Designing a minibinder for ribosomal protein bL21

The target is the bacterial large ribosomal subunit protein bL21: MFAVIQTGGKQYKVASGDVIRVEKLAGEAGAEVVLDQVLMVGDKIGVPVVAGASVKATVVAQARGEKIIVFKKRRRQNSRRKNGHRQDLTILRITDISAG

The starting binder is a 79-residue miniprotein: GRRYEEIEAGLGGRTEIVIRLERKASDEEEALYNMFIFRSETNELLLAATLTYRELRNILRRRISPEEFERIIRRLEAQ

In silico complex, binder last:
């Protein structure tokens, strides 16, 4: 059984045991996260969410998806300063999917 | 055939969503289908997912007959 969840403005098709990278969520490694924005699960489709459905996950790690490059040349900069799209990510392992 | 199929679905006989299906172009052995679900009134995209045949059949079994499902699949495969 799979679900489609929404978090951080993005959607993820998941099954138990999957590891996904999502927009930053609070929690240290080992913390449990409950994702209640379930758009689809089993044979149920939400409009927009499936009431009572949830997905449980464990935080594997907090990570950073952007590399900042610093140049010594005059131009550094700026490209450097304005190019920084920092995207902190949370790595989750899906532990349970409930259709409600 | 058409490049996609659409199915209207909802509760109480009223259309709430439109399910759009297309065959995913892929060299994978298992056939895959892209599903897009829109809110009927606004055409807002609610979700998109790539599904196997079995997953697609499971989600549609409550919404269309097995015969209609097979017709839709044949049209999608024929391009």
């Amino acid at each position: 059984m799979f679900a489609v969840i929404q978090t951080g403005g993005k959607q993820y098709k998941v099954a138990s045991g999957d590891v996904i990278r999502v927009e930053k969520l609070a929690g240290e490694a080992g913390a449990e996260v409950v994702l209640d924005q379930v758009l689809m699960v089993g044979d149920k489709i939400g409009v927009p969410v499936v009431a009572g459905a949830s997905v449980k996950a464990t935080v594997v790690a907090q990570a950073r998806g952007e590399k900042i490059i610093v140049f010594k040349k005059r131009r550094r900069q700026n490209s450097r300063r304005k190019n920084g799209h920092r995207q902190d990510l949370t790595i989750l392992r899906i532990t349970d999917i409930s259709a409600g | 055939g058409r490049r996609y199929e659409e199915i209207e679905a909802g509760l109480g006989g009223r259309t709430e969503i439109v399910i759009r299906l297309e065959r995913k172009a892929s060299d994978e052995e298992e056939a895959l289908y892209n599903m897009f679900i829109f809110r009927s009134e606004t055409n807002e995209l609610l979700l998109a997912a790539t599904l196997t045949y079995r997953e697609l059949r499971n989600i549609l079994r409550r919404r269309i007959s097995p015969e209609e499902f097979e017709r839709i699949i044949r049209r999608l495969e024929a391009q």

The target site comprises Val4, Gln11, Lys13, Leu39 and Met40 in strands, plus Phe2 and the stretch from Gly42 to Pro48 in loops. The binder's fourth strand makes backbone hydrogen bonds to Gln11 and Lys13, while neighboring strands, a helix and the loop after it supply side-chain contacts. All structures and binding effects here are computed, and none has been measured in a laboratory.

Each variant is built on and compared with the working design, the best so far. Swaps always name binder residues.

1. What is the verdict on Ala49 to Val? Beneficial, the prediction says. On the fourth strand, alanine only grazes the target's Val4, whereas valine rests against both Val4 and Lys13. Its branched side chain suits a strand and probably fills a small gap. Val49 joins the working design.

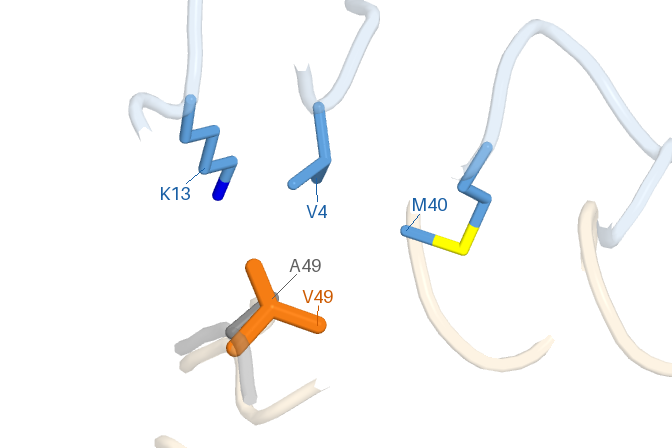
Ala49 to Val beside the target's Val4, Lys13 and Met40, with the old side chain gray, the new one orange and target residues blue. These views use one predicted model apiece and draw its polar contacts as dashes; the description keeps to bonds found in a majority of the models.

2. Is it true that Val49 to Phe would impair recognition of the target? True, predicted recognition suffers badly. The ring keeps valine's partners and adds the target's Phe2 and Met40, and binder Val49's helical neighbor Ile59 also reaches Phe2. However, binder Ile17 and Leu46 lose the target's Val47, and binder Met35 loses Met40. A space that suits valine seems too small for a ring. Val49 stays.

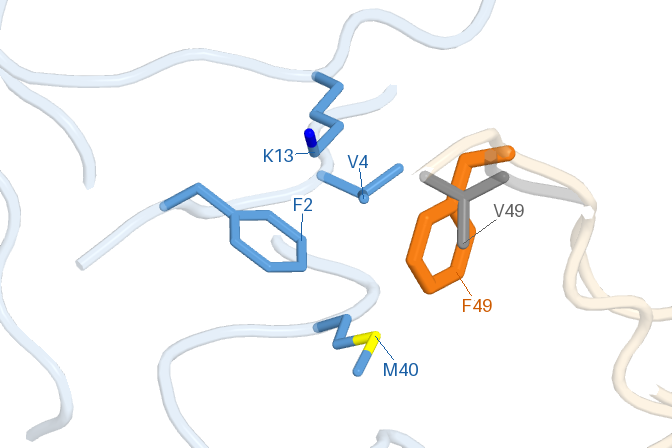
Val49 to Phe with the target's Phe2, Val4, Lys13 and Met40.

3. Is binding better after Leu46 to Tyr, or not? It is predicted to be far worse. This fourth-strand position keeps its backbone bond to the target's Gln11. Tyrosine gives up leucine's contact with Val47, instead touching Leu39, Gly46 and Pro48 and hydrogen bonding to the backbone of the last two. Those gains may not repay burying a polar group and losing leucine's fit. Leu46 stays.

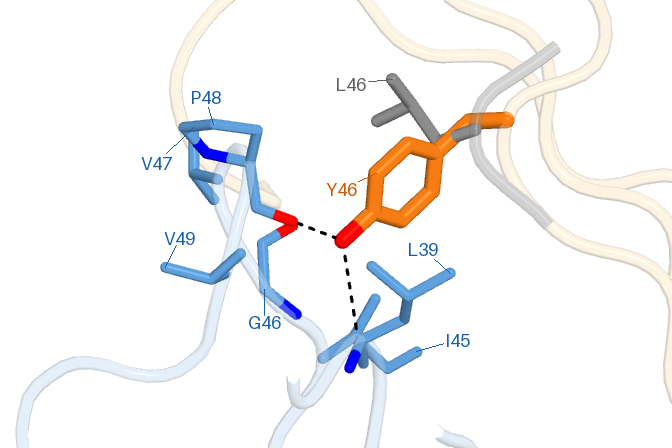
Leu46 to Tyr with the target's Leu39 and its residues Ile45 through Val49.

4. What verdict describes the predicted effect of Ile59 to Val on binding? Improvement. From the helix, isoleucine touches the target's Met40, Asp43 and Ile45, while valine touches Met40 and Phe2. Binder Arg61 also settles against Asp43. The shorter side chain may let the helix sit more comfortably. Val59 is carried forward.

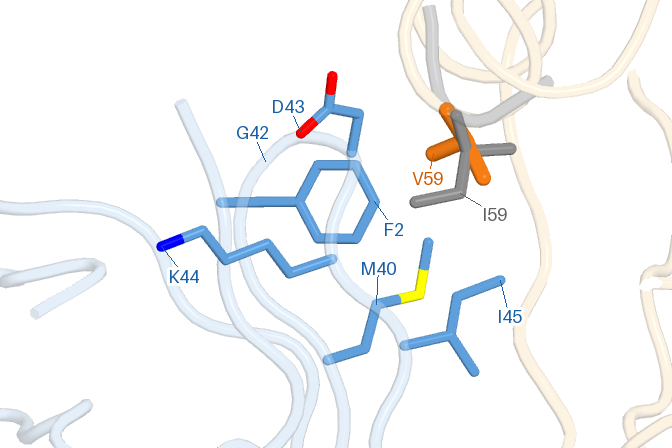
Ile59 to Val with the target's Phe2, Met40, Asp43 and Ile45.

5. If the binder carried Ala48 to Arg, would it bind more strongly? No, modelled binding stays about the same. Alanine, on the fourth strand, only brushes the target's Gln11 in the working design. Arginine makes a backbone bond to it, but that needs no particular side chain, and the new charge finds no partner. The swap is set aside.

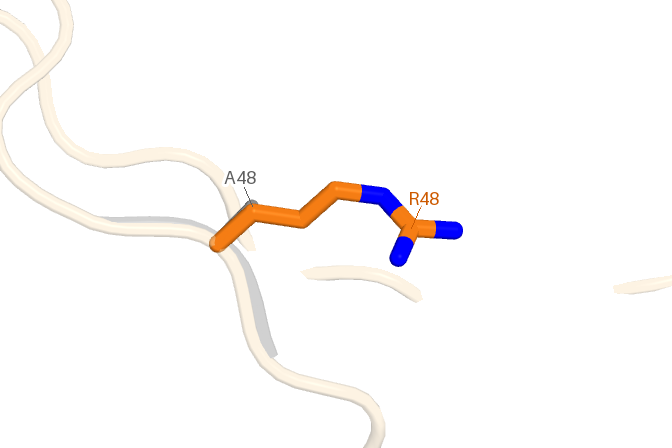
Ala48 to Arg, with no target residue close enough to be drawn.

6. Is the combination of Leu47 to Tyr, Glu55 to Phe and Arg61 to Tyr an upgrade? No, it is a steep predicted downgrade, with no reliable placement on the target. Previously, Leu47 on the strand lay against the target's Leu39 and Met40. On the helix, Glu55 touched Phe2 and formed a salt bridge with Lys13, and Arg61 formed another with Asp43. Aromatic rings cannot replace those charge pairs, but no single swap can be blamed. None is kept.

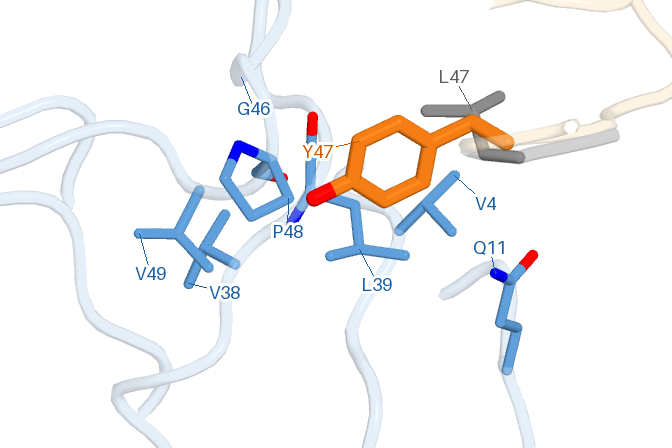
Leu47 to Tyr, laid onto the earlier design's pose, with the target's Val4, Gln11, Leu39 and Pro48.

7. What is the verdict on Arg62 to Lys? Neutral, by prediction. In the loop after the helix, arginine leans on the target's Asp43 and forms a salt bridge with it. Lysine preserves the bridge, and losing the extra contact appears to cost little. Arg62 remains.

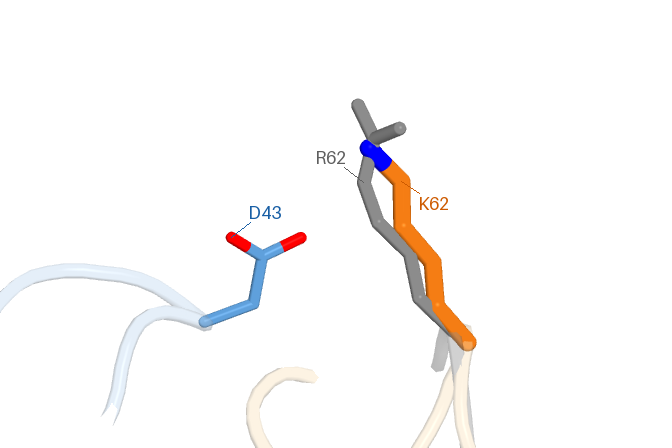
Arg62 to Lys with the target's Asp43.

8. Is it true that Arg39 to Lys, Ala48 to Trp and Arg61 to Phe together would impair recognition? True, and severely so in the prediction. Arg39, on the third strand, skims the target's Val47 and Pro48, while lysine makes no lasting contact. Trp48 offers only the backbone bond to Gln11. Phe61 loses the salt bridge and all steady contact with Asp43, and binder Val59 leaves the target's Phe2. The lost bridge is a plausible cause, though it is not tested alone. All three are dropped.

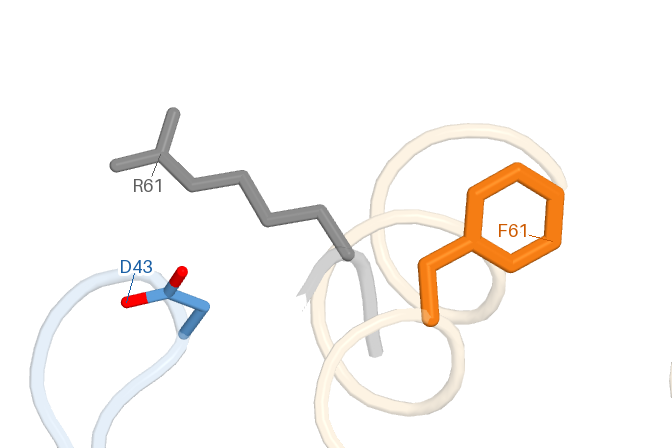
Arg61 to Phe with the target's Asp43.

9. Is binding better after Glu55 to Gly, or not? It is computed to be much worse, and the binder finds no dependable position. Glycine has no side chain to meet the target's Phe2 or pair with Lys13, and it tends to destabilize helices. Any of these effects could contribute. Glu55 stays.

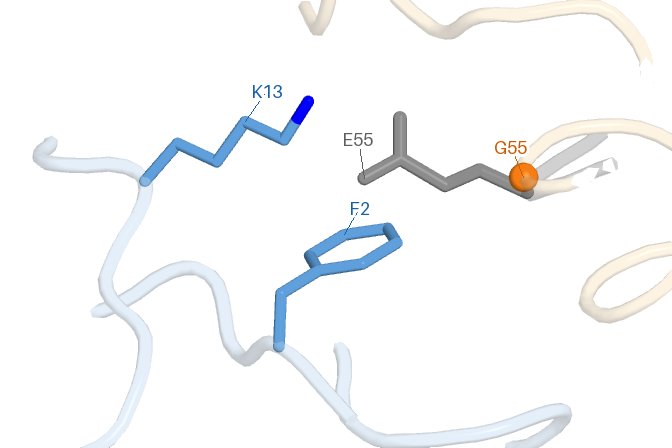
Glu55 to Gly, laid onto the earlier design's pose, with the target's Phe2 and Lys13.

10. What predicted change in binding follows Asn58 to Ile? None. Both side chains at this helix position only graze the target's Gly42 and Asp43, so isoleucine apparently has little to bury itself against. Asn58 remains.

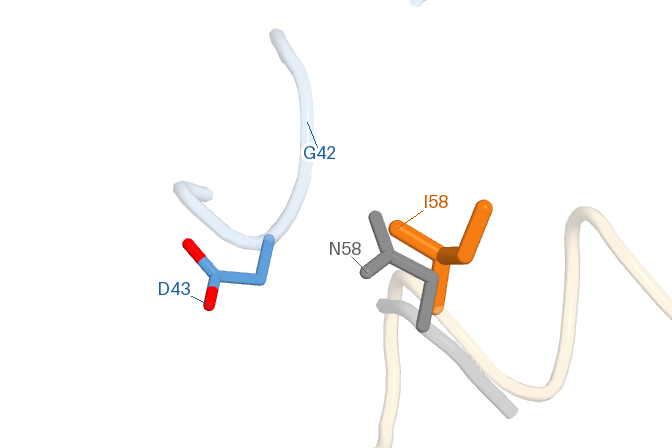
Asn58 to Ile with the target's Gly42 and Asp43.

11. If the binder carried Ile37 to Trp, Leu46 to Tyr and Val59 to Asn, would it bind more strongly? No, it is expected to bind far more weakly, and its position becomes uncertain. The original residues make hydrophobic contacts: Ile37, on the third strand, with the target's Ile45, Leu46 with Val47, and Val59 with Phe2 and Met40. The replacements are bulkier or more polar. Tyr46 already does poorly alone, so the other two cannot be judged. The working design stands.

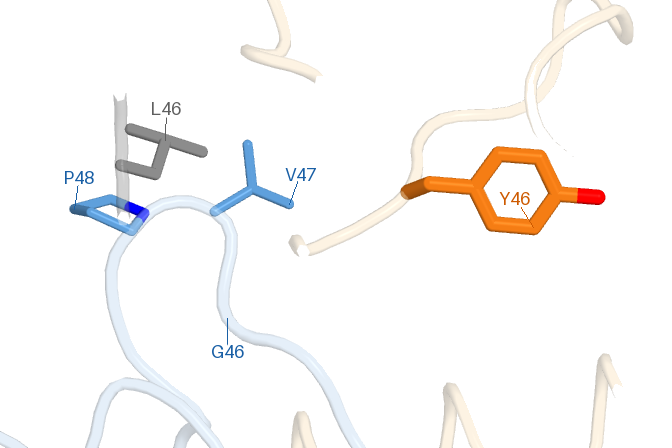
Leu46 to Tyr, laid onto the earlier design's pose, with the target's Gly46, Val47 and Pro48.

12. Is Arg62 to Ser an upgrade over the working design? No, it is a predicted sideways move. Serine replaces the salt bridge to the target's Asp43 with a hydrogen bond. Together with the lysine result, this suggests that a polar partner suffices here, perhaps because binder Arg61 already pairs with Asp43. Arg62 stays.

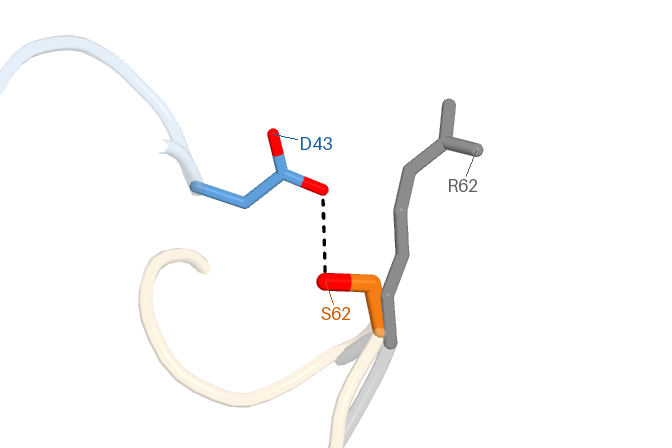
Arg62 to Ser with the target's Asp43.

13. What is the verdict on Ile37 to Met? Highly detrimental in the model, which yields no trustworthy arrangement of the pair. Isoleucine rests against the target's Ile45. Methionine is also hydrophobic, but longer, unbranched and more flexible, so it may support the strand or fit this spot less well. The swap is discarded.

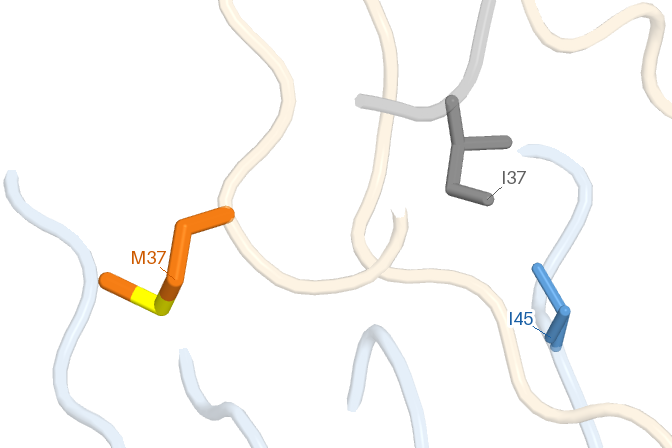
Ile37 to Met, laid onto the earlier design's pose, with the target's Ile45.

14. Is it true that Leu11 to Val, Ile37 to Val and Ala48 to Arg together would impair recognition? Not true; predicted recognition improves. Position 11, on the binder's first strand, has no lasting target contact either way. Val37 keeps the contact with the target's Ile45, and Arg48 makes the backbone bond to Gln11. Binder Leu46 gains the target's Pro48, while Arg61 lies less closely against Asp43 but keeps its bridge. Arg48 alone is neutral, and these contacts do not reveal which swap helps. All three enter the working design.

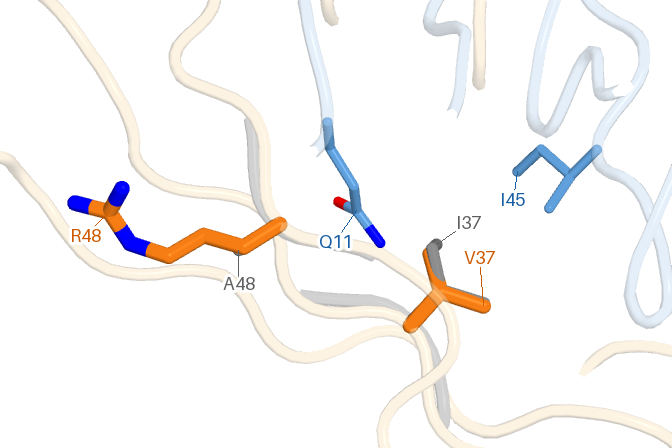
Ile37 to Val and Ala48 to Arg with the target's Gln11 and Ile45.

15. Is binding better after Thr50 to Tyr, Glu55 to Val and Arg62 to Tyr, or not? The prediction is far worse. Tyr50 retains the fourth strand's backbone bond to the target's Lys13. Val55 still touches Phe2 but cannot form a salt bridge with Lys13, and Tyr62 rests against Asp43 without a charge pair. Losing Glu55's bridge would fit the glycine result, although either tyrosine may share the blame. None is kept.

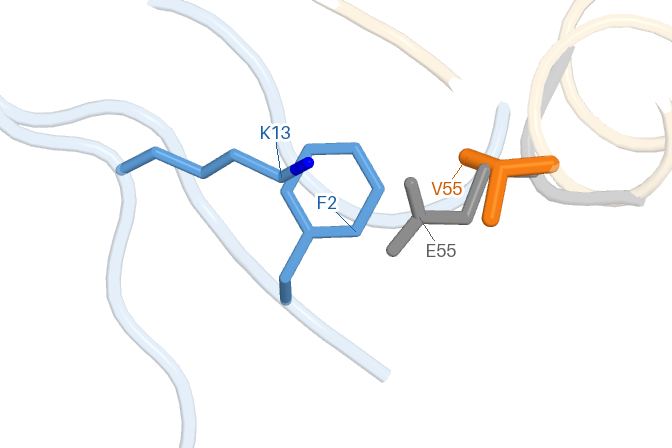
Glu55 to Val with the target's Phe2 and Lys13.

16. What verdict describes predicted binding after Leu46 to Ser, Val59 to Leu and Arg63 to Trp? Decline, and a large one, with no convincing placement. Serine is too small to cover the target's Val47 and Pro48 as leucine does. Leu59 adds bulk where valine meets Met40. Tryptophan replaces a loop arginine that touches Ile45 and hydrogen bonds to the backbone of Asp43. Their separate effects are unknown, and all are dropped.

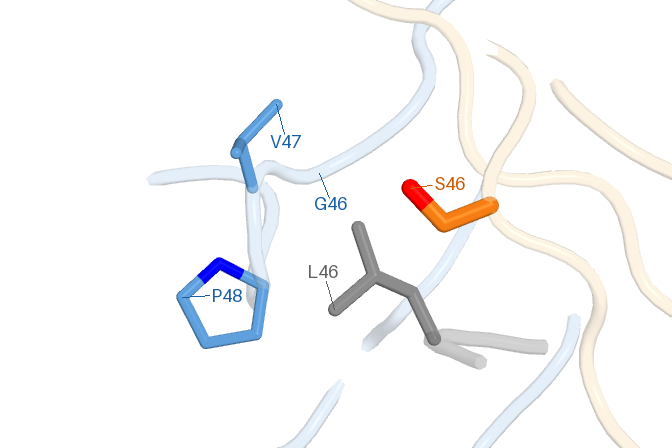
Leu46 to Ser, laid onto the earlier design's pose, with the target's Gly46, Val47 and Pro48.

The best design overall is variant 14, carrying Leu11 to Val, Ile37 to Val, Ala48 to Arg, Ala49 to Val and Ile59 to Val. It is predicted to bind far better than the start, with a confidently modelled interface.

Its sequence is: GRRYEEIEAGVGGRTEIVIRLERKASDEEEALYNMFVFRSETNELLLRVTLTYRELRNVLRRRISPEEFERIIRRLEAQ

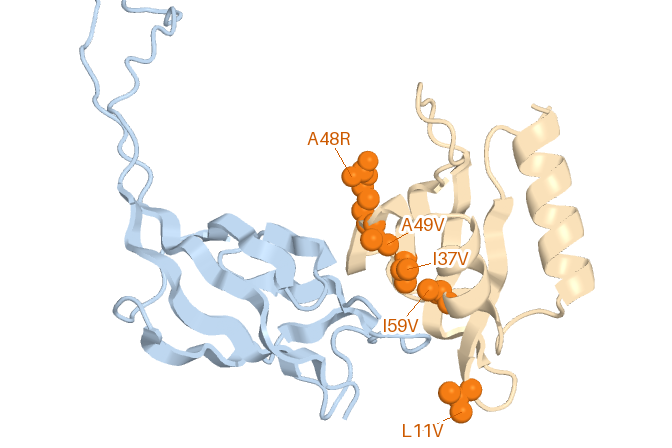
The final complex, with the target pale blue, the binder pale orange and side chains that differ from the start as orange spheres.

For this target, the predictions favor a binder strand whose positions 46, 48 and 50 make backbone bonds to the target's Gln11 and Lys13, surrounded by modestly sized hydrophobic side chains. Valine is preferred at binder position 49, against Val4 and Lys13, and at 59, against Met40. Leucine suits 46, against Val47 and Pro48, and a branched isoleucine or valine suits 37, against Ile45. Binder Ile17, Met35, Leu47 and Leu51 complete the hydrophobic surface.

Among polar contacts, the predictions favor keeping Glu55 opposite the target's Lys13. Arg61 and Arg63 near Asp43 also seem worth keeping, though both are changed only in combinations. Position 62 tolerates arginine, lysine or serine, and the single swaps at 48 and 58 matter little. The swaps to avoid are phenylalanine at 49, tyrosine at 46, methionine at 37 and glycine at 55. Here, a close fit appears to count for more than the extra contacts a large ring can make.